A surface built from helices offers a binder few exposed backbone groups, so recognition has to come mostly from side chains. The site considered here, on a pentatricopeptide repeat-containing protein from Pentapetalae, mixed nonpolar residues with acidic and basic ones. The problem was to cover the former without burying the latter unpaired.

Target sequence: MAKQLNMESNMMFVGTALTDMYAKSGDIESSKEVFNRMPEKNEISWTVMIQGLAENGFAEESLLLFEEMQKTSTVAPNELMLLSVLFACSHTGLINEGLEYFNSVEGVYGIKPKGRHYTCVVDNAVSIRTPF

The starting design was a 92-residue helical minibinder: DNVMREWLEIIKKGVKKKIKKYKDDPEFKEVVELLKEELVLIDKIKDSPEAVAKVLLIFIEVFKNAKNNPEIAVKLLKKLEKFVEKEIKKQQ

Every structure and effect described here was computed by a predictive model, and none was measured. Each step altered the parent sequence, meaning the best design up to that point, and was compared with it.

## Step 1: Positions 3, 11 and 53

Carrying Val3→Phe + Ile11→Thr + Ala53→Ser, the binder was predicted to attach about as firmly as before. In helix 1, Phe3 reached beyond target Met11 to Arg37 and Pro39, while the smaller Thr11 gave up close contact with target Leu18. In helix 3, Ser53 formed a hydrogen bond to target Asn10, from which binder Met4 withdrew. Gains and losses may have cancelled, and the parent sequence was kept.

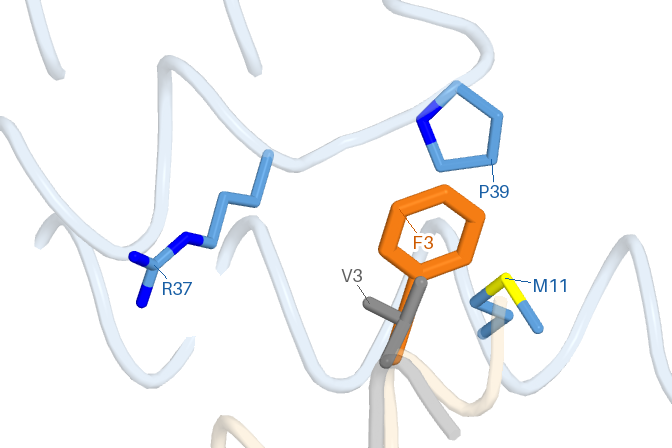
Val3→Phe beside target Met11, Arg37 and Pro39, with the old side chain gray, the new one orange and target residues blue. Each close-up shows one of several predicted models, with close polar atoms joined by dashes; the text counts only contacts that most of the models share.

## Step 2: Position 63

The Phe63→Ile variant was predicted to bind more weakly than the parent sequence. The ring of Phe63, in helix 3, had rested against target Met21, and without it the model could not place the binder reliably. A flat aromatic face probably suited the methionine better than a branched chain did. The change was discarded.

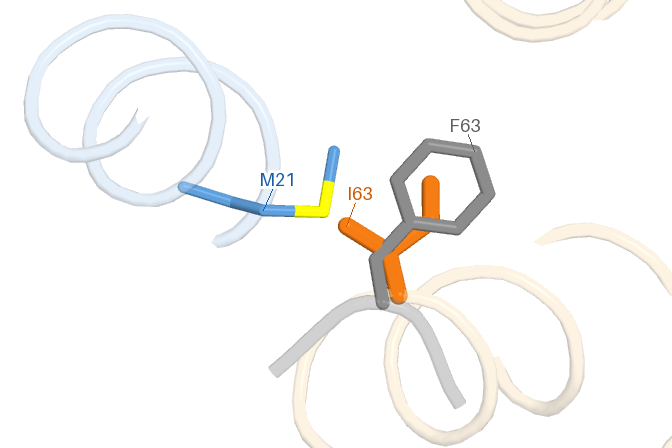
Phe63→Ile beside target Met21.

## Step 3: Position 7

Trp7→Phe was an affinity-enhancing change in the model. Tryptophan had spanned target Met11, Val14, Gly15, Leu18, Val34 and Met38. Phenylalanine kept all but Met11 and Val14, while binder Val3, Met4 and Glu6 gained contacts with target Pro39, Met7 and Arg37, respectively. The smaller ring may have let helix 1 settle more closely. This variant became the parent sequence.

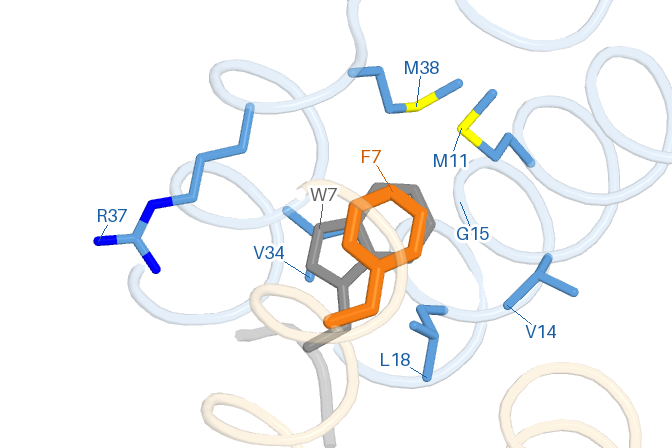
Trp7→Phe among target Met11, Val14, Gly15, Leu18, Val34 and Met38.

## Step 4: Position 13

Introducing Lys13→Arg increased the binder's predicted affinity. Both side chains formed a salt bridge from helix 1 to target Glu33, so the contacts alone did not explain the gain. Arginine's planar guanidinium group can engage both oxygens of a carboxylate, which may have helped. Arg13 was carried forward.

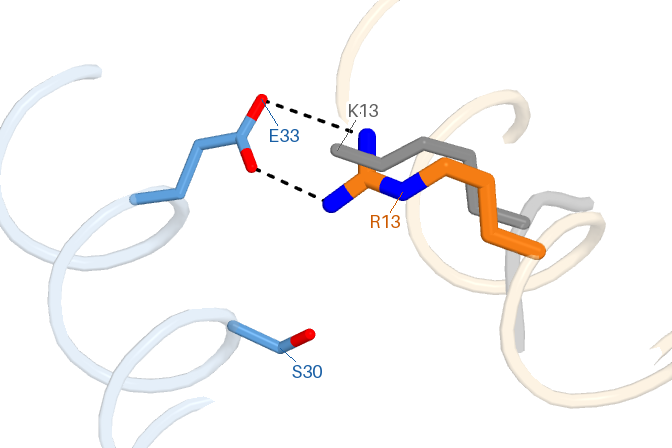
Lys13→Arg near target Ser30 and Glu33.

## Step 5: Positions 4, 14 and 63

Met4→Asn + Gly14→Ile + Phe63→Val lowered the computed affinity sharply, and no dependable complex emerged. Met4 had covered target Asn10, Met11 and Val14, Gly14 had skirted target Tyr22, and Phe63 had met both Met21 and Tyr22. The set thus removed nonpolar surface from both helices while possibly crowding the tyrosine. It was rejected, with no single cause identifiable.

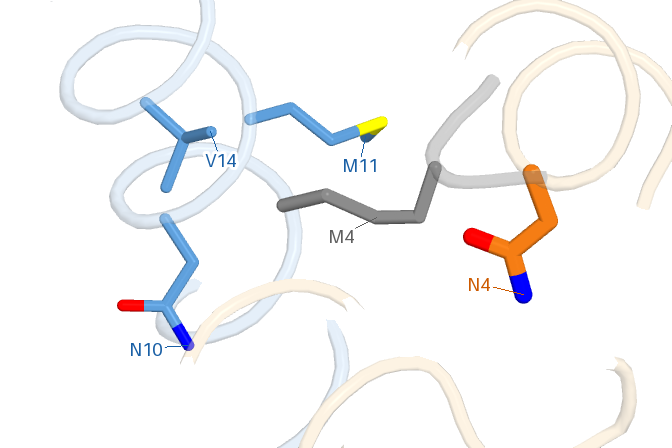
Met4→Asn, laid onto the earlier design's pose, beside target Asn10, Met11 and Val14.

## Step 6: Positions 48 and 60

With Ser48→Asn + Ile60→Val, the predicted outcome was an improvement in binding. Loop residue 48 had no lasting contact with the target in either form. Val60 kept isoleucine's partners, target Ala17, Leu18 and Met21, and binder Lys64 gained a salt bridge to target Asp20 and contact with Met21. A shorter side chain may have let helix 3 approach more closely, although neither change was tested alone. Both were retained.

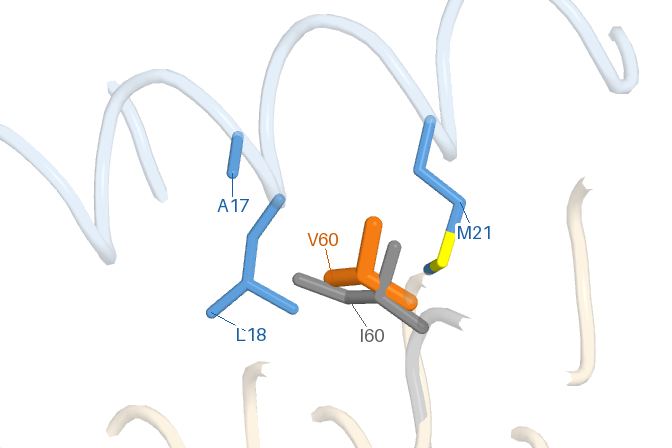
Ile60→Val against target Ala17, Leu18 and Met21.

## Step 7: Positions 13, 57 and 60

Carrying Arg13→Lys + Leu57→Trp + Val60→Trp, the binder was expected to attach far less firmly. Leu57 had fitted against target Phe13 and Val14, with Val60 one turn along the helix. Large indole rings at both positions plausibly overfilled the interface, and the model found no convincing arrangement. The return to lysine also undid an earlier gain. The parent sequence stood.

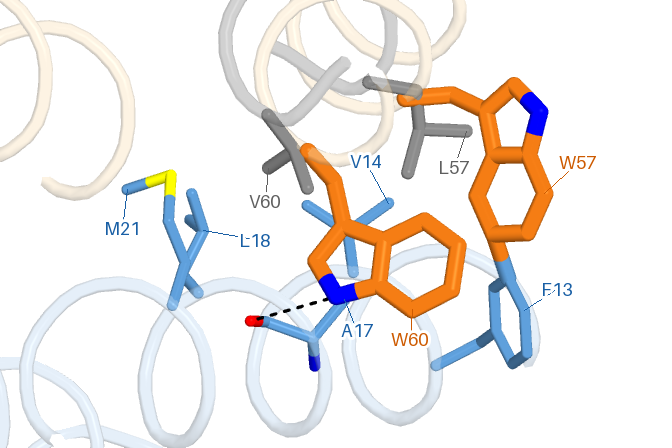
Leu57→Trp + Val60→Trp facing target Phe13, Val14, Ala17, Leu18 and Met21.

## Step 8: Positions 7 and 10

The Phe7→Trp + Ile10→Tyr variant was predicted to bind much more weakly and was dropped. Trp7 regained its wider footprint, but binder Val3 lost target Pro39, reversing a gain from step 3. Tyr10 kept the backbone hydrogen bond to target Tyr22 and contact with Glu33 and Val34, yet lost isoleucine's packing against Tyr22. The added bulk may have disturbed the seating of helix 1.

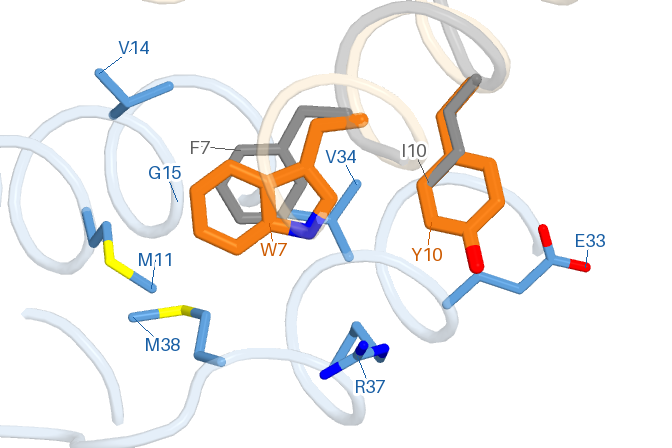
Phe7→Trp + Ile10→Tyr near target Met11, Val14, Gly15, Glu33, Val34 and Met38.

## Step 9: Position 53

Ala53→Gln was essentially affinity-neutral in the model. Alanine had only grazed target Val14, whereas glutamine lay against it and hydrogen-bonded to target Asn10. Meanwhile binder Lys64 lost its salt bridge to target Asp20. A new hydrogen bond often gains little because it replaces bonds to water. Ala53 remained.

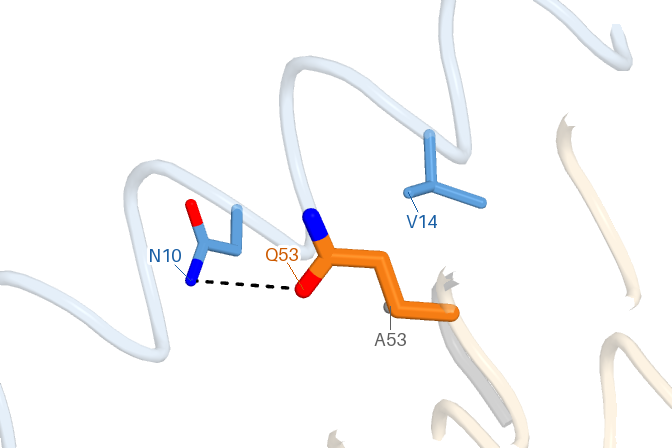
Ala53→Gln beside target Asn10 and Val14.

## Step 10: Positions 14 and 60

Introducing Gly14→Tyr + Val60→Met greatly decreased predicted affinity. Tyr14 made fuller contact with target Tyr22, and Met60 kept valine's partners, but binder Lys64 lost both target Asp20 and Met21. Either larger side chain could have held the binder away from the surface. Neither was kept.

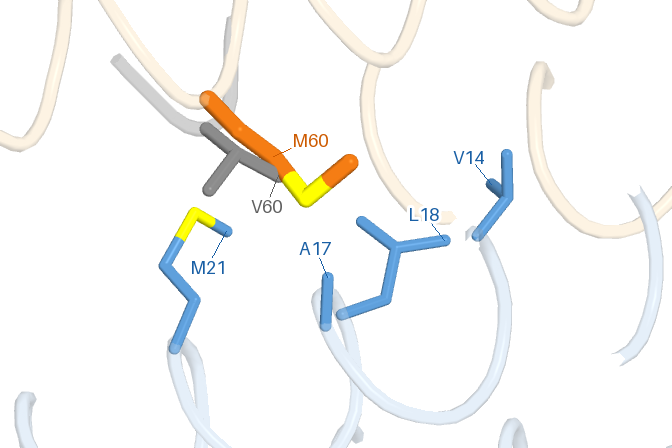
Val60→Met near target Val14, Ala17, Leu18 and Met21.

## Step 11: Positions 13 and 53

Arg13→Glu + Ala53→Glu lowered the modelled affinity steeply. Glu13 lost the salt bridge to target Glu33, replacing a complementary charge with a like one. Glu53 touched target Asn10 and Val14 and hydrogen-bonded to the former, as glutamine had, but brought a carboxylate against a nonpolar side chain. The pair was rejected.

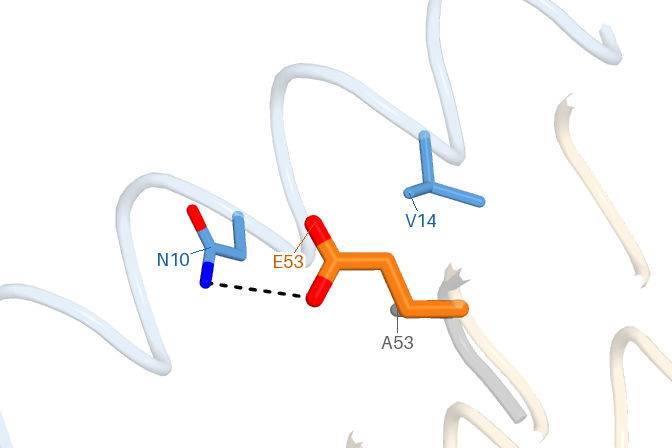
Ala53→Glu beside target Asn10 and Val14.

## Step 12: Position 24

For Asp24→Asn, the computed outcome was no appreciable change in binding. Neither residue at this loop position engaged the target consistently, so removing the charge presumably disturbed little. The parent sequence was unchanged.

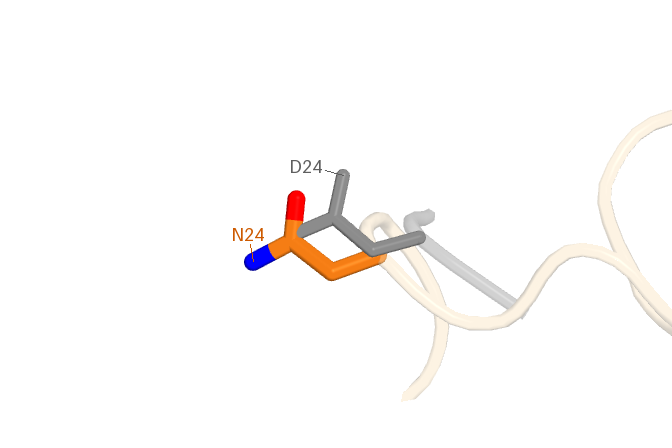
Asp24→Asn, with no target residue close enough to be drawn.

## Step 13: Position 7

Carrying Phe7→Asp, the binder was predicted to hold far less firmly, and its position became uncertain. The ring had filled the space lined by target Gly15, Leu18 and Val34. Aspartate would leave much of it empty and place a charge among nonpolar groups, so the benefit of shrinking tryptophan did not extend to a small acid. Phe7 stayed.

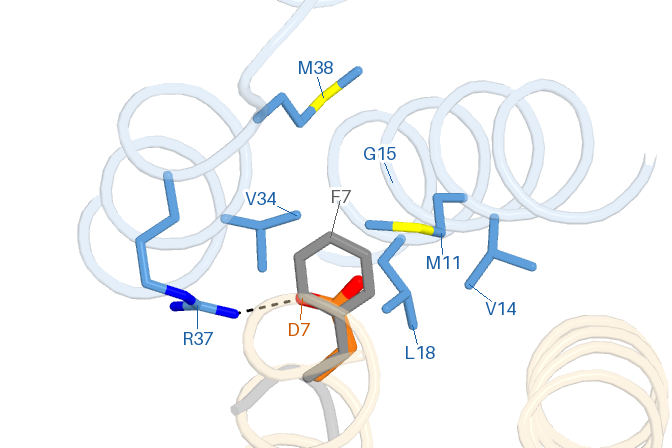
Phe7→Asp among target Val14, Gly15, Leu18, Val34 and Met38.

## Step 14: Position 13

On its own, Arg13→Glu gave a binder predicted to bind more weakly, and it was discarded. The salt bridge to target Glu33 disappeared, as did binder Ile10's backbone hydrogen bond to target Tyr22 and Lys64's contacts with target Asp20 and Met21. This supported a preference for positive charge here. The decline was smaller than in step 11, suggesting that Glu53 had added a cost of its own there.

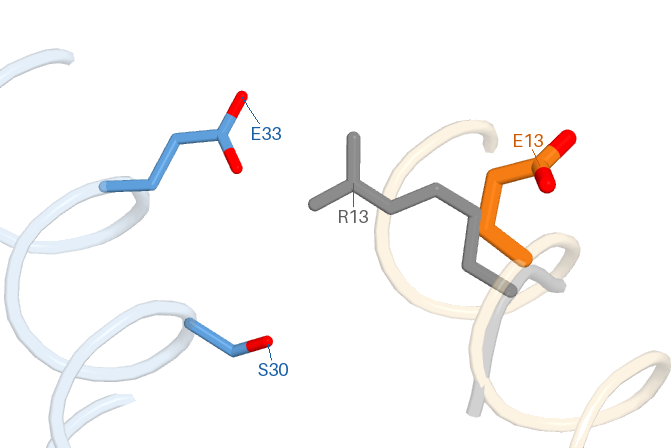
Arg13→Glu near target Ser30 and Glu33.

## Step 15: Positions 6, 59 and 63

Glu6→Arg + Phe59→Trp + Phe63→Gln strongly reduced predicted affinity. Glu6 had formed a salt bridge with target Arg37, whereas Arg6 set positive charges side by side. Trp59 leaned more fully on target Met21, but Gln63 offered that methionine a polar side chain in place of a ring. Binder Ile11 gained target Tyr22, while Lys64 lost Asp20 and Met21. Repulsion and the missing ring were both plausible causes, and the set was rejected.

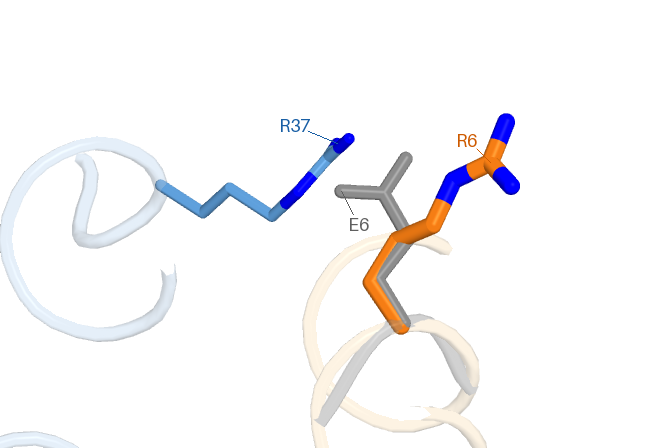
Glu6→Arg beside target Arg37.

## Step 16: Positions 40, 54 and 66

Introducing Val40→Ile + Lys54→Gln + Ala66→Val increased predicted affinity. None of these positions, the first in helix 2 and the others in helix 3, made lasting contact with the target before or after. Binder Phe63 gained contact with target Tyr22, while Lys64 lost Asp20 and Met21. The contacts did not clearly explain the result, though an adjustment within the binder's fold was possible. All three changes were carried forward.

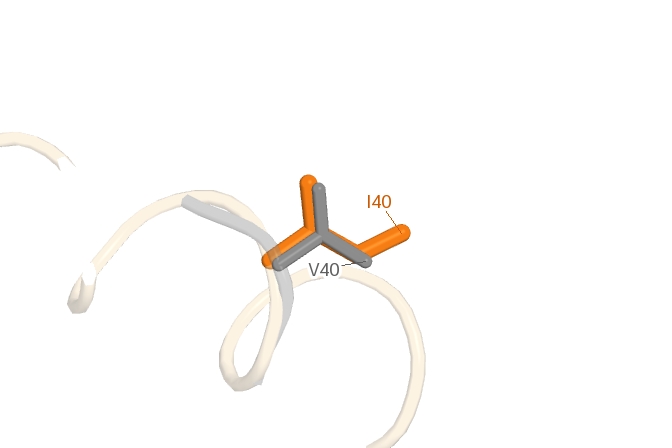
Val40→Ile, with no target residue near enough to be drawn.

## Step 17: Position 64

Lys64→Arg left the computed affinity about the same. Lysine now only brushed target Met21, and arginine restored a salt bridge to target Asp20. Together with the preceding step, this suggested that the bridge was dispensable. Lys64 was kept.

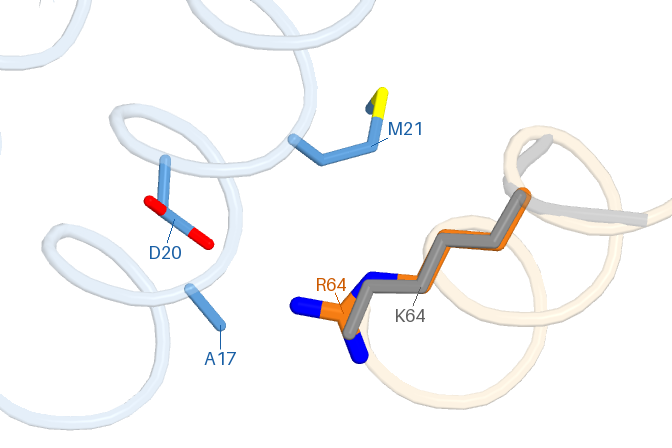
Lys64→Arg near target Ala17, Asp20 and Met21.

## Step 18: Position 84

With Val84→Ala, the predicted outcome was little or no change in binding. This helix 4 position had no persistent target contact with either side chain, and the modelled interface appeared to tolerate the truncation. It was not adopted.

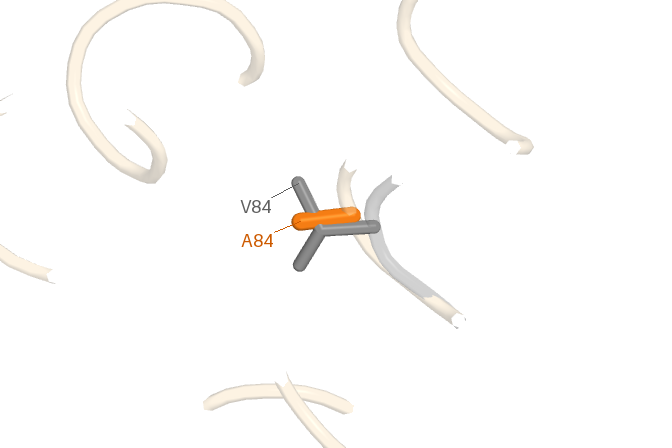
Val84→Ala, with no target residue close enough to be shown.

## Step 19: Position 49

Carrying Pro49→Asp, the binder was expected to attach with roughly equal firmness. Both residues touched target Met7 from the start of helix 3. Aspartate is well suited to the first turn of a helix, and its charge could perhaps remain in water. Pro49 was retained.

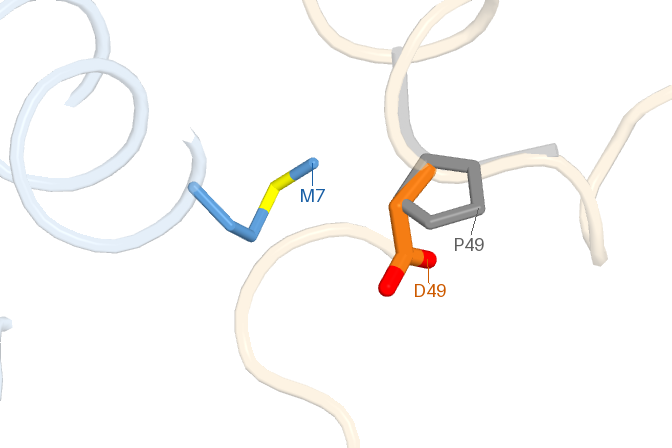
Pro49→Asp beside target Met7.

## What the predictions favored

The best design came from step 16 and was predicted to bind far better than the start, with a confidently modelled interface. It carried Trp7→Phe + Lys13→Arg + Val40→Ile + Ser48→Asn + Lys54→Gln + Ile60→Val + Ala66→Val.

Final sequence: DNVMREFLEIIKRGVKKKIKKYKDDPEFKEVVELLKEELILIDKIKDNPEAVAQVLLIFVEVFKNVKNNPEIAVKLLKKLEKFVEKEIKKQQ

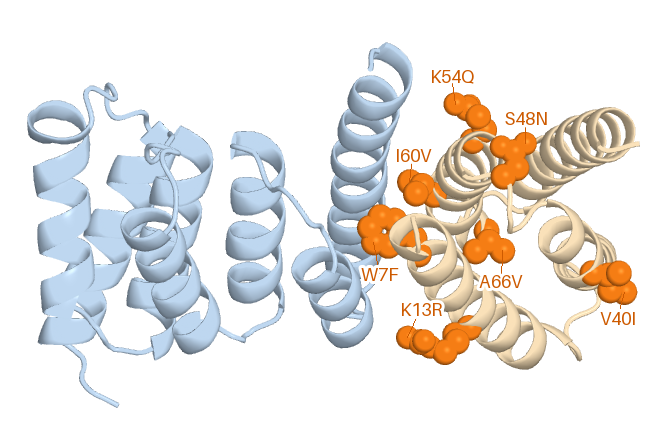
The final complex, with the target pale blue, the binder pale orange and side chains that differ from the start as orange spheres.

The predictions favored a closely fitted nonpolar face on helices 1 and 3. Position 7 did best with phenylalanine against target Gly15, Leu18, Val34 and Met38, and position 63 with an aromatic ring against target Met21 and Tyr22. Around them, binder Val3, Met4, Ile10, Leu56, Leu57 and Val60 supplied aliphatic surface. Variants with larger residues at positions 10, 14, 57 or 60 fared poorly, although those changes always came in combination.

Complementary charges flanked this face. Arginine was preferred at position 13, opposite target Glu33, while binder Glu6 paired with target Arg37 and binder Lys17 with target Asp27. Extra polar contacts to target Asn10 or Asp20 brought no evident benefit. The predictions argued chiefly against overfilling the interface, replacing its phenylalanines with smaller or polar residues, and setting like charges opposite target Glu33 or, less certainly, Arg37.